# Antibody Fv variants against diphthamide biosynthesis protein 3

The target is diphthamide biosynthesis protein 3 from Trypanosomatidae: MEEFHYEEVQLSEMTLEDGVLRFPCPCGDLFELLLEDFISGSDVAQCPTCSLTIKVLFSKEEKNHFLALNTVGDVCAAAA

The starting Fv, numbered sequentially along each chain, is: VH: QITLKESGPTLVKPTQTLTLTCTVSGFSLTDYNVHWIRQPPGKALEWLGVIYNDDFLLVNAAFMSRLTITKDNSKNQVVLTMNNMDPVDTATYYCARYDKPRRSLDYWGQGTLVTVSS VL: DIQMTQSPSSLSASVGDRVTITCKASQDIRYRLAWYQQKPGKAPKLLIYDASNRFTGVPDRFSGSGYGTDFTFTISSLQPEDIATYFCQQIFRAPFTFGQGTKLEIK

Co-folded model of the target and the binder:
């Protein structure tokens, strides 16, 4: 069965704050995708209020570059 | 049946490189990520790192200069390499399977004690 | 690092007692917390995931609760086989840190 998503959104259009990727929801809240879940392989952000979802689009290289820039301090990240 | 087993040397001299292999069975490394954790005798568990399917490596910053993790999905193996071993690195080393739906380490290997001494 | 602080560090109780262990995170981790049991000389075993859900085969005397920074693990009626060290772990942000552990003994 095909998943339904309200929209497909480029990773570059997401905002990262405090370990959470966000994008505006039409309901007035925000779609959210936890950074740990994104690292682990999730590409779906969900609005906690209306339960709509978006699919986050990226290449392998874009994901690895994004994570290298945004996983600093207490961990070291590297791509093969 | 889901199993993980750590193998490698149990005695290492200071400055040497430790290589440990986690061999898994009952699941695919393409479906589950394997984490490495250690526990010094009588002390707390310490998370070391994980390698993801994209060959993306995440390592605890305390070990970043001397620790790497690789995997071979076809061999069901995840390999920890740790350079420049010191007596303070004496610990039991575990590999454990991460279950994404349950957001937890659901199955652990039995562990292997690595002693670092002259 | 997100620091995980467990209380108490050790605990002695009688069979049948209700045992409570707490874990405090240094910042909001939502419900991304797991509890493990470790018996002497053995690997940890998962008991509770997402703060409150029992893993498969875990007896219902084990329970967990909490959200955000303050978490509680409870054994409703202590059994002799529950002698172990118990650890919490946050799964919110790497490094996925553990509490220092709570050693549980029978009086």
């Amino acid at each position: 069965m095909e998943e339904f998503h309200y929209e497909e959104v480029q990773l570059s259009e997401m905002t990262l704050e405090d370990g959470v990727l966000r994008f505006p929801c039409p309901c007035g809240d925000l779609f959210e995708l936890l950074l740990e879940d994104f690292i682990s392989g999730s590409d779906v952000a969900q609005c906690p209020t209306c339960s709509l979802t978006i699919k986050v689009l990226f290449s392998k290289e874009e994901k690895n570059h994004f994570l290298a820039l945004n996983t600093v301090g207490d961990v070291c990240a590297a791509a093969a | 049946q889901i199993t993980l087993k750590e193998s490698g040397p149990t005695l290492v001299k200071p400055t040497q490189t430790l290589t440990l292999t986690c061999t898994v069975s009952g699941f695919s490394l393409t479906d589950y990520n394997v984490h490495w954790i250690r526990q010094p005798p009588g002390k707390a568990l310490e998370w070391l790192g994980v390698i993801y399917n994209d060959d993306f490596l995440l390592v605890n910053a305390a070990f970043m200069s001397r620790l790497t993790i690789t995997k071979d999905n076809s061999k069901n193996q995840v390999v920890l390499t740790m350079n420049n071993m010191d007596p303070v690195d004496t610990a039991t080393y575990y590999c454990a399977r991460y279950d994404k739906p349950r957001r937890s380490l659901d199955y652990w290997g039995q562990g292997t004690l690595v002693t670092v001494s002259s | 690092d997100i620091q995980m602080t467990q209380s108490p560090s050790s605990l002695s109780a009688s069979v049948g007692d209700r045992v409570t262990i707490t874990c405090k995170a240094s910042q909001d981790i939502r419900y991304r917390l797991a509890w493990y049991q470790q018996k002497p000389g053995k690997a940890p075993k998962l008991l509770i995931y997402d703060a409150s859900n029992r893993f498969t085969g875990v007896p219902d005397r084990f329970s967990g609760s909490g959200y955000g920074t303050d978490f509680t693990f409870t054994i409703s009626s202590l059994q002799p086989e529950d002698i172990a060290t118990y650890f919490c772990q946050q799964i919110f942000r790497a490094p996925f840190t553990f509490g220092q552990g709570t050693k549980l003994e029978i009086k």

All structures and outcomes described here are computed rather than measured.

## Round 1: heavy Y to T at position 52, light R to K at position 32

In the starting design, the initial reference, heavy Y52 rests against target I39 and S40, and light R32 forms a salt bridge with target D37. Shortening both is predicted to make the binder less potent. No reliable pose emerges, so neither edit can be singled out.

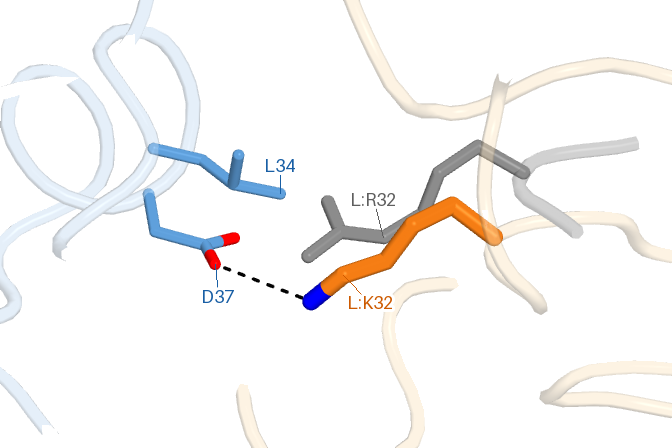
Light R to K at position 32 near target L34 and D37, with the old side chain gray, the new orange and target residues blue. In every panel, a dashed line is a polar contact in that particular model; the text follows the consensus of the predictions, so the two can differ.

## Round 2: heavy D to G at position 55, light F to V at position 96

Heavy D55 shares a backbone hydrogen bond with target A80, while light F96 lies against target E36. With glycine and valine, predicted binding is weakened relative to the reference. The new contacts are uncertain; a looser loop or lost aromatic packing could be responsible.

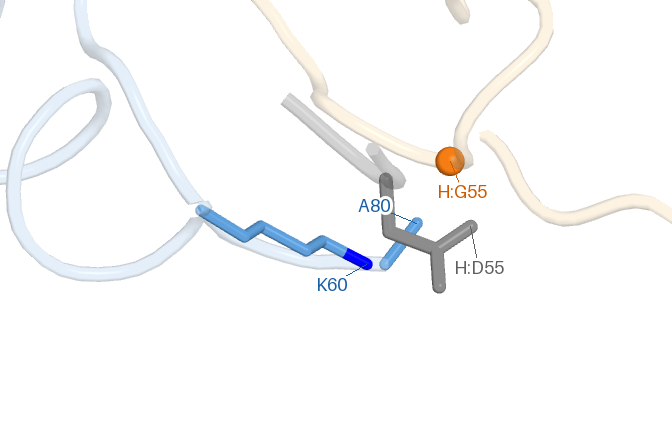
Heavy D to G at position 55, with target K60 and A80.

## Round 3: heavy F to Y at position 56, heavy Y to W at position 98

Heavy F56 nestles among target I39, L67, A77 and A78, and heavy Y98 grazes target E36 and S40. Under these edits, the interface is expected to weaken. Both side chains grow, but without a dependable pose, crowding is only a possibility.

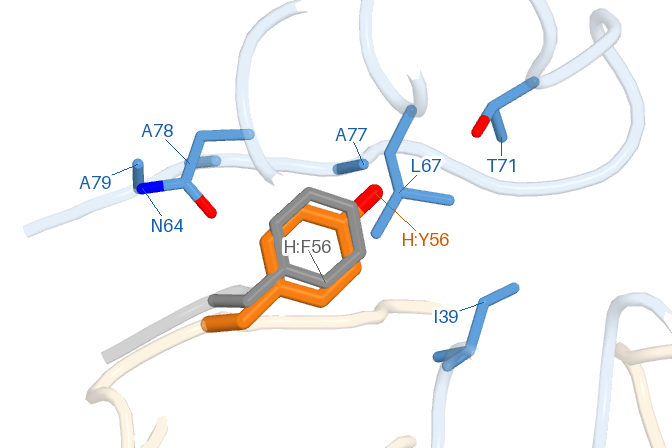
Heavy F to Y at position 56, with target I39, L67 and A77 to A79.

## Round 4: heavy D to L at position 55, heavy Y to Q at position 98

Heavy D55 bonds to the backbone of target A80, and heavy Y98 skims target E36 and S40. Leucine and glutamine render the binder less potent in the prediction. They remove a charge and a ring, but the pose is too uncertain to show which matters.

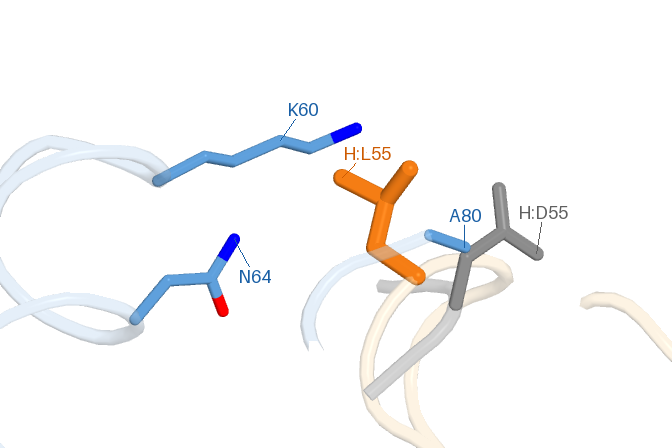
Heavy D to L at position 55, with target K60, N64 and A80.

## Round 5: light R to G at position 93

Light R93 only brushes target D18 and G19. With glycine, computed binding falls below the reference. No trustworthy pose results, although arginine may offer longer-range attraction to target D18, and glycine may loosen CDR-L3.

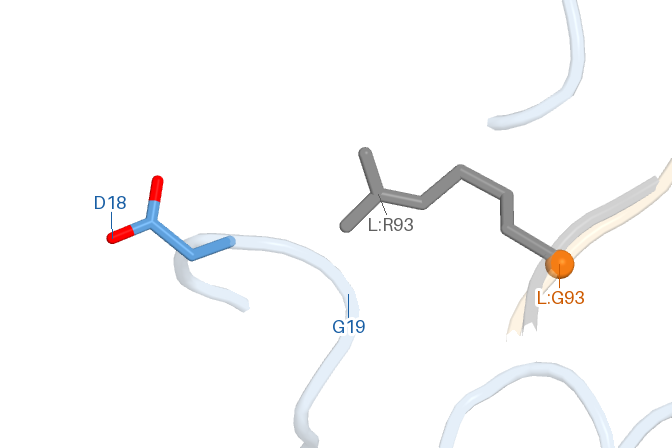
Light R to G at position 93, with target D18 and G19.

## Round 6: heavy N to S at position 53

Heavy N53, in CDR-H2, has no stable contact with the target. With serine, the modelled interface becomes far stronger, and this variant becomes the reference.

Serine makes no lasting contact either. However, heavy Y52 gains a hydrogen bond and packing with target E36, and light R32 reaches target L34, while heavy A61 leaves target V75. The smaller residue plausibly lets the loop position its neighboring tyrosine better.

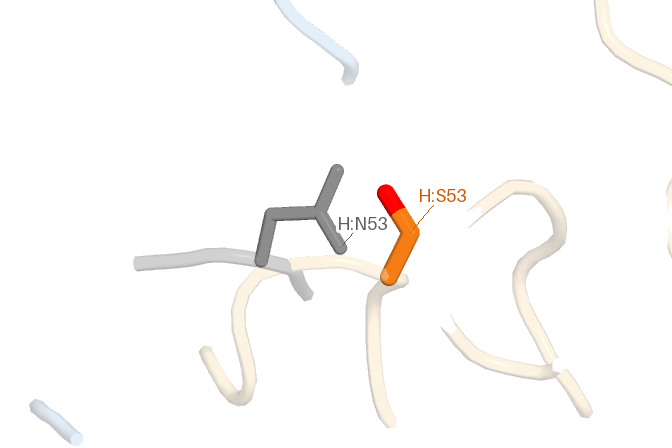
Heavy N to S at position 53, with no target residue close enough to draw.

## Round 7: heavy N to H at position 33, light R to V at position 32

Heavy N33 grazes target S40; light R32 lies against target L34 and pairs with D37. Together, the edits are predicted to make the binder more potent, and both are carried forward.

Heavy H33 packs against and hydrogen-bonds to target S40, whose backbone loses its bond with heavy K100. Light V32 scarcely reaches target L34, but heavy R103 takes over the salt bridge to target D37, and light F92 gains target D18 and G19. Either edit, or both, could supply the benefit.

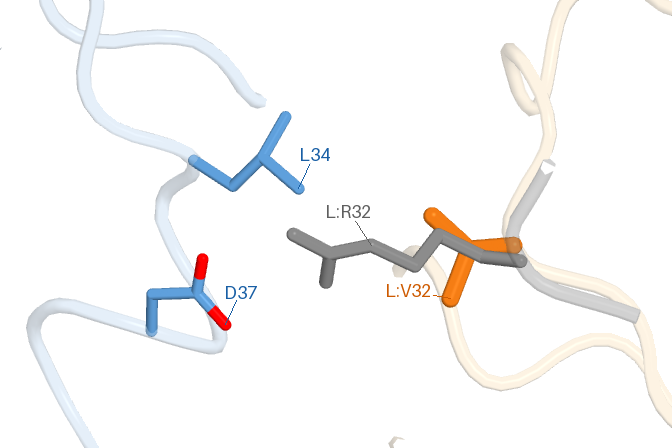
Light R to V at position 32, with target L34 and D37.

## Round 8: heavy Y to L at position 52, heavy V to F at position 59

Heavy Y52 hydrogen-bonds to target E36 and also contacts I39 and S40; heavy V59 pairs with target C76 through the backbone. Predicted binding after these edits is greatly weakened relative to the reference. The pose is unresolved, but leucine cannot supply the tyrosine's hydrogen bond, and phenylalanine may be too bulky.

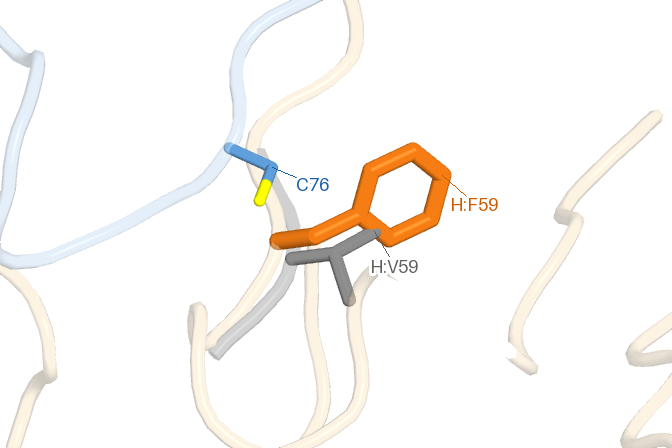
Heavy V to F at position 59, laid onto the earlier design's pose beside target C76.

## Round 9: heavy V to H at position 59, light F to R at position 96

Heavy V59 bonds to the backbone of target C76, and light F96 covers target E36. Under these edits, the interface is expected to become much weaker.

Heavy H59 keeps the bond and adds packing, while light R96 forms a salt bridge with target E36. Heavy Y98 also engages that glutamate, as heavy Y52 loses its packing there. These apparent gains do not explain the result, though burying a new charge may be costly.

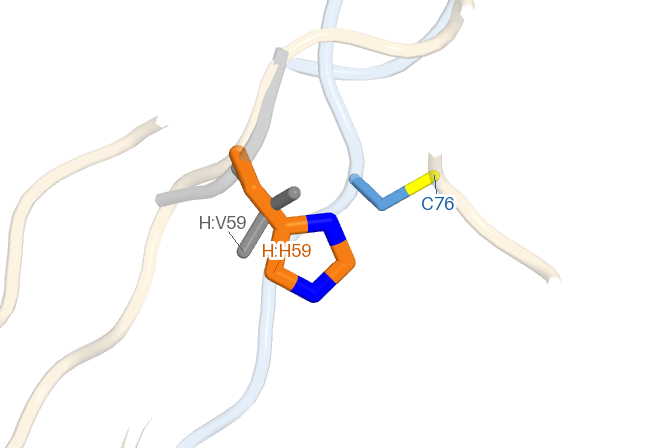
Heavy V to H at position 59, with target C76.

## Round 10: light F to V at position 92

Light F92 spans target D18, G19, V20 and L34. Valine is predicted to render the binder less potent. It only grazes target D18 and G19, suggesting that it is too short to cover this patch. Elsewhere, light V32 settles against target L34, and heavy W47 loses target V75.

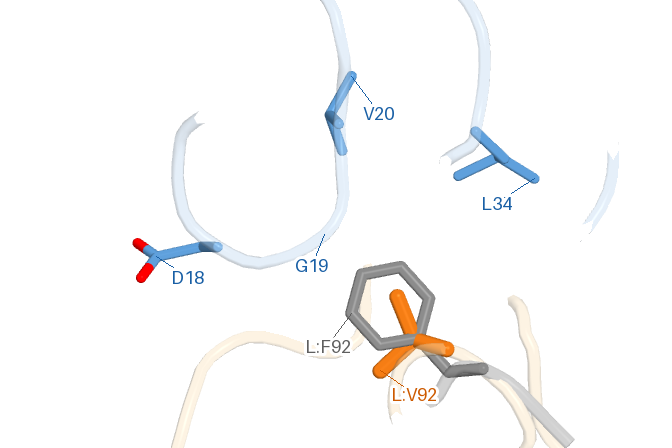
Light F to V at position 92, with target D18, G19, V20 and L34.

## Round 11: light F to N at position 96

Light F96, in CDR-L3, rests on target E36. With asparagine, computed binding is weaker than in the reference. The new residue holds no steady contact, and heavy W47 loses target V75, although heavy K100 regains its bond to target S40. A small polar group apparently cannot replace the ring's packing.

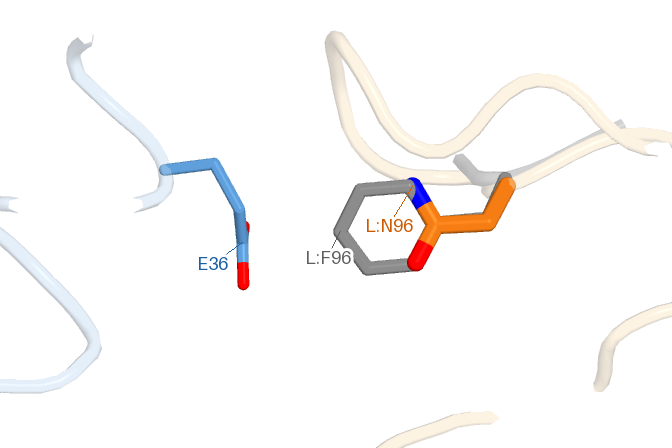
Light F to N at position 96, with target E36.

## Round 12: heavy D to K at position 54

Heavy D54 makes only glancing contact with target A80. Under this charge reversal, the predicted interface becomes far weaker. No reliable pose is available, but repulsion from nearby target K60 and K63, or an altered CDR-H2 turn, could account for the loss.

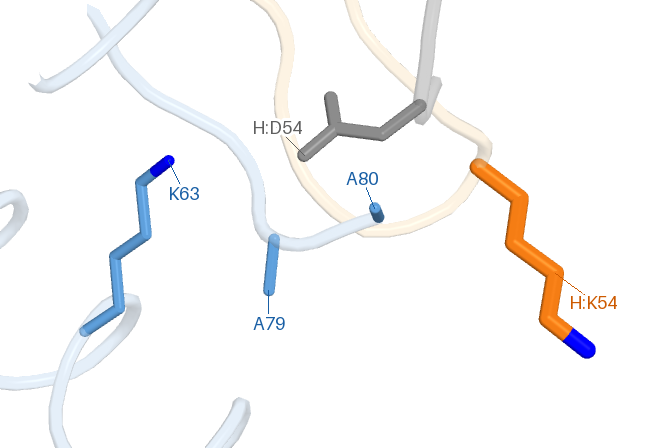
Heavy D to K at position 54, laid onto the earlier design's pose near target K63, A79 and A80.

## Round 13: heavy D to S at position 54, heavy R to Q at position 103

Heavy D54 skims target A80, while heavy R103 contacts target L34 and forms a salt bridge with D37. Neutralizing both is predicted to make the binder far less potent. The new contacts are uncertain. Losing the salt bridge is a likely cost, and losing the aspartate may add to it.

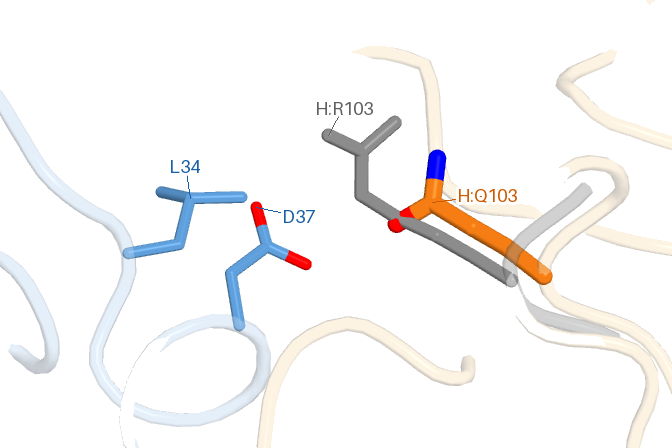
Heavy R to Q at position 103, with target L34 and D37.

## Round 14: light P to V at position 95, light F to A at position 96

Light P95 sits against target D74 and V75, and light F96 against target E36. With both replaced, modelled binding drops far below the reference.

Valine preserves the proline's contacts, but alanine makes no stable ones, and target E36 trades heavy Y52 for heavy Y98. Removing the ring may disorganize this site, and removing proline may relax the loop.

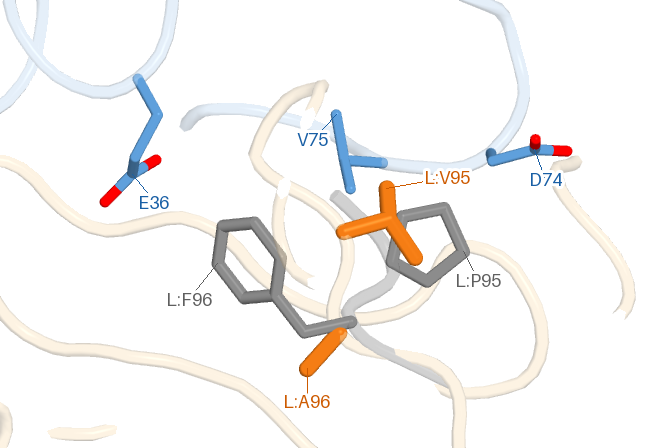
Light P to V at position 95 and F to A at position 96, with target E36, D74 and V75.

## Round 15: heavy Y to N at position 52, light F to L at position 92

Heavy Y52 engages target E36, I39 and S40, and light F92 covers target D18 to V20 and L34. Under these edits, the interface is expected to weaken sharply. The pose is unsettled, but the shorter, nonaromatic side chains probably leave these surfaces less well covered.

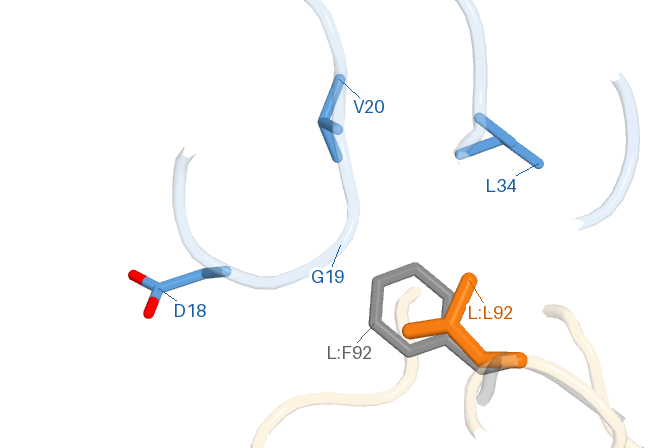
Light F to L at position 92, laid onto the earlier design's pose near target D18, G19, V20 and L34.

## Round 16: heavy L to I at position 57

Heavy L57 touches target A78 and shares a backbone hydrogen bond with it. Isoleucine leaves predicted potency about the same, so the reference keeps leucine. Both interactions persist, and heavy K100 regains its bond to target S40. Backbone pairing probably depends little on which isomer is present.

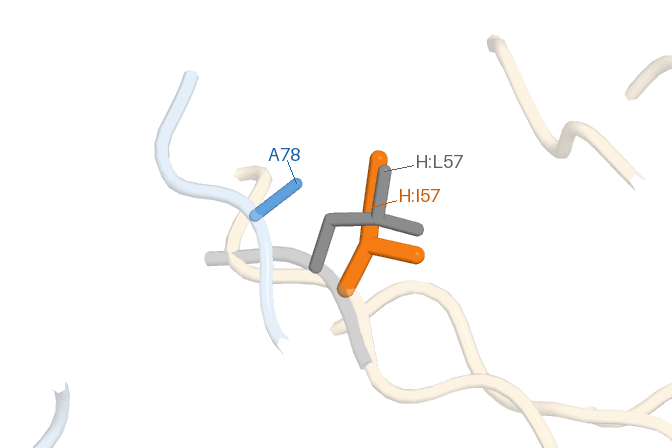
Heavy L to I at position 57, with target A78.

## Round 17: heavy F to Y at position 56, light I to L at position 91

Heavy F56 contacts target I39, L67 and A77 to A79, while light I91 brushes target E36. Predicted binding with tyrosine and leucine improves relative to the reference, and both edits are kept.

Each retains its predecessor's contacts, and heavy W47 loses target V75, so the contacts leave the gain unexplained. The same tyrosine appears in the weaker variant of round 3, suggesting that the accompanying edit or the background matters.

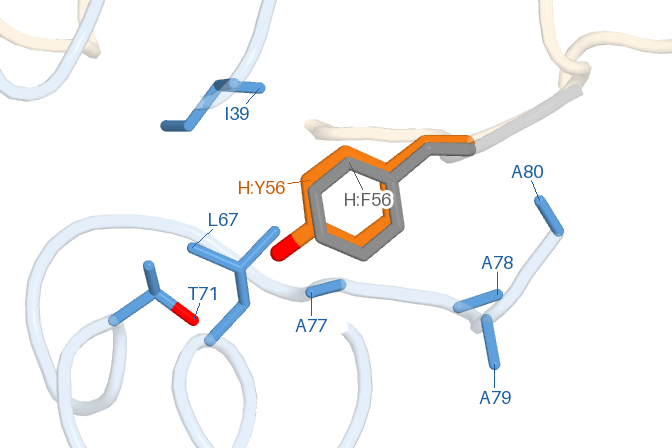
Heavy F to Y at position 56, with target I39, L67, T71 and A77 to A80.

## The final design and what the predictions favor

The best design combines the edits of rounds 6, 7 and 17, has a confidently modelled interface and is predicted to bind far better than the start: VH: QITLKESGPTLVKPTQTLTLTCTVSGFSLTDYHVHWIRQPPGKALEWLGVIYSDDYLLVNAAFMSRLTITKDNSKNQVVLTMNNMDPVDTATYYCARYDKPRRSLDYWGQGTLVTVSS VL: DIQMTQSPSSLSASVGDRVTITCKASQDIRYVLAWYQQKPGKAPKLLIYDASNRFTGVPDRFSGSGYGTDFTFTISSLQPEDIATYFCQQLFRAPFTFGQGTKLEIK

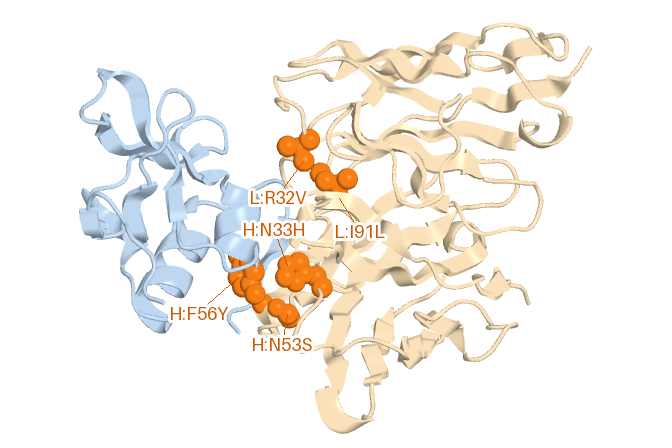
The final complex, with the target pale blue, the binder pale orange and side chains that differ from the start as orange spheres.

The predictions favor backbone pairing of heavy L57, V59 and A61 with target A78, C76 and D74, beside an aromatic ring at heavy position 56 that covers target I39 and L67. Heavy position 57 accepts leucine or isoleucine, and heavy position 53 does much better with serine than asparagine.

Around target E36 to S40, they favor heavy Y52 and light F96 against the glutamate, heavy R103 paired with the aspartate, and a hydrogen-bonding partner such as heavy H33 for the serine. Light position 92 suits a broad ring over target D18 to V20 and L34. Heavy H33 and Y56 and light V32 and L91 are supported only by paired edits.

The predictions disfavor small side chains at light positions 92 and 96, glycine at light position 93 and lysine at heavy position 54. Paired edits also caution against replacing heavy Y52, D55, Y98 or R103, enlarging heavy V59, or exchanging the ring of light F96 for a salt bridge.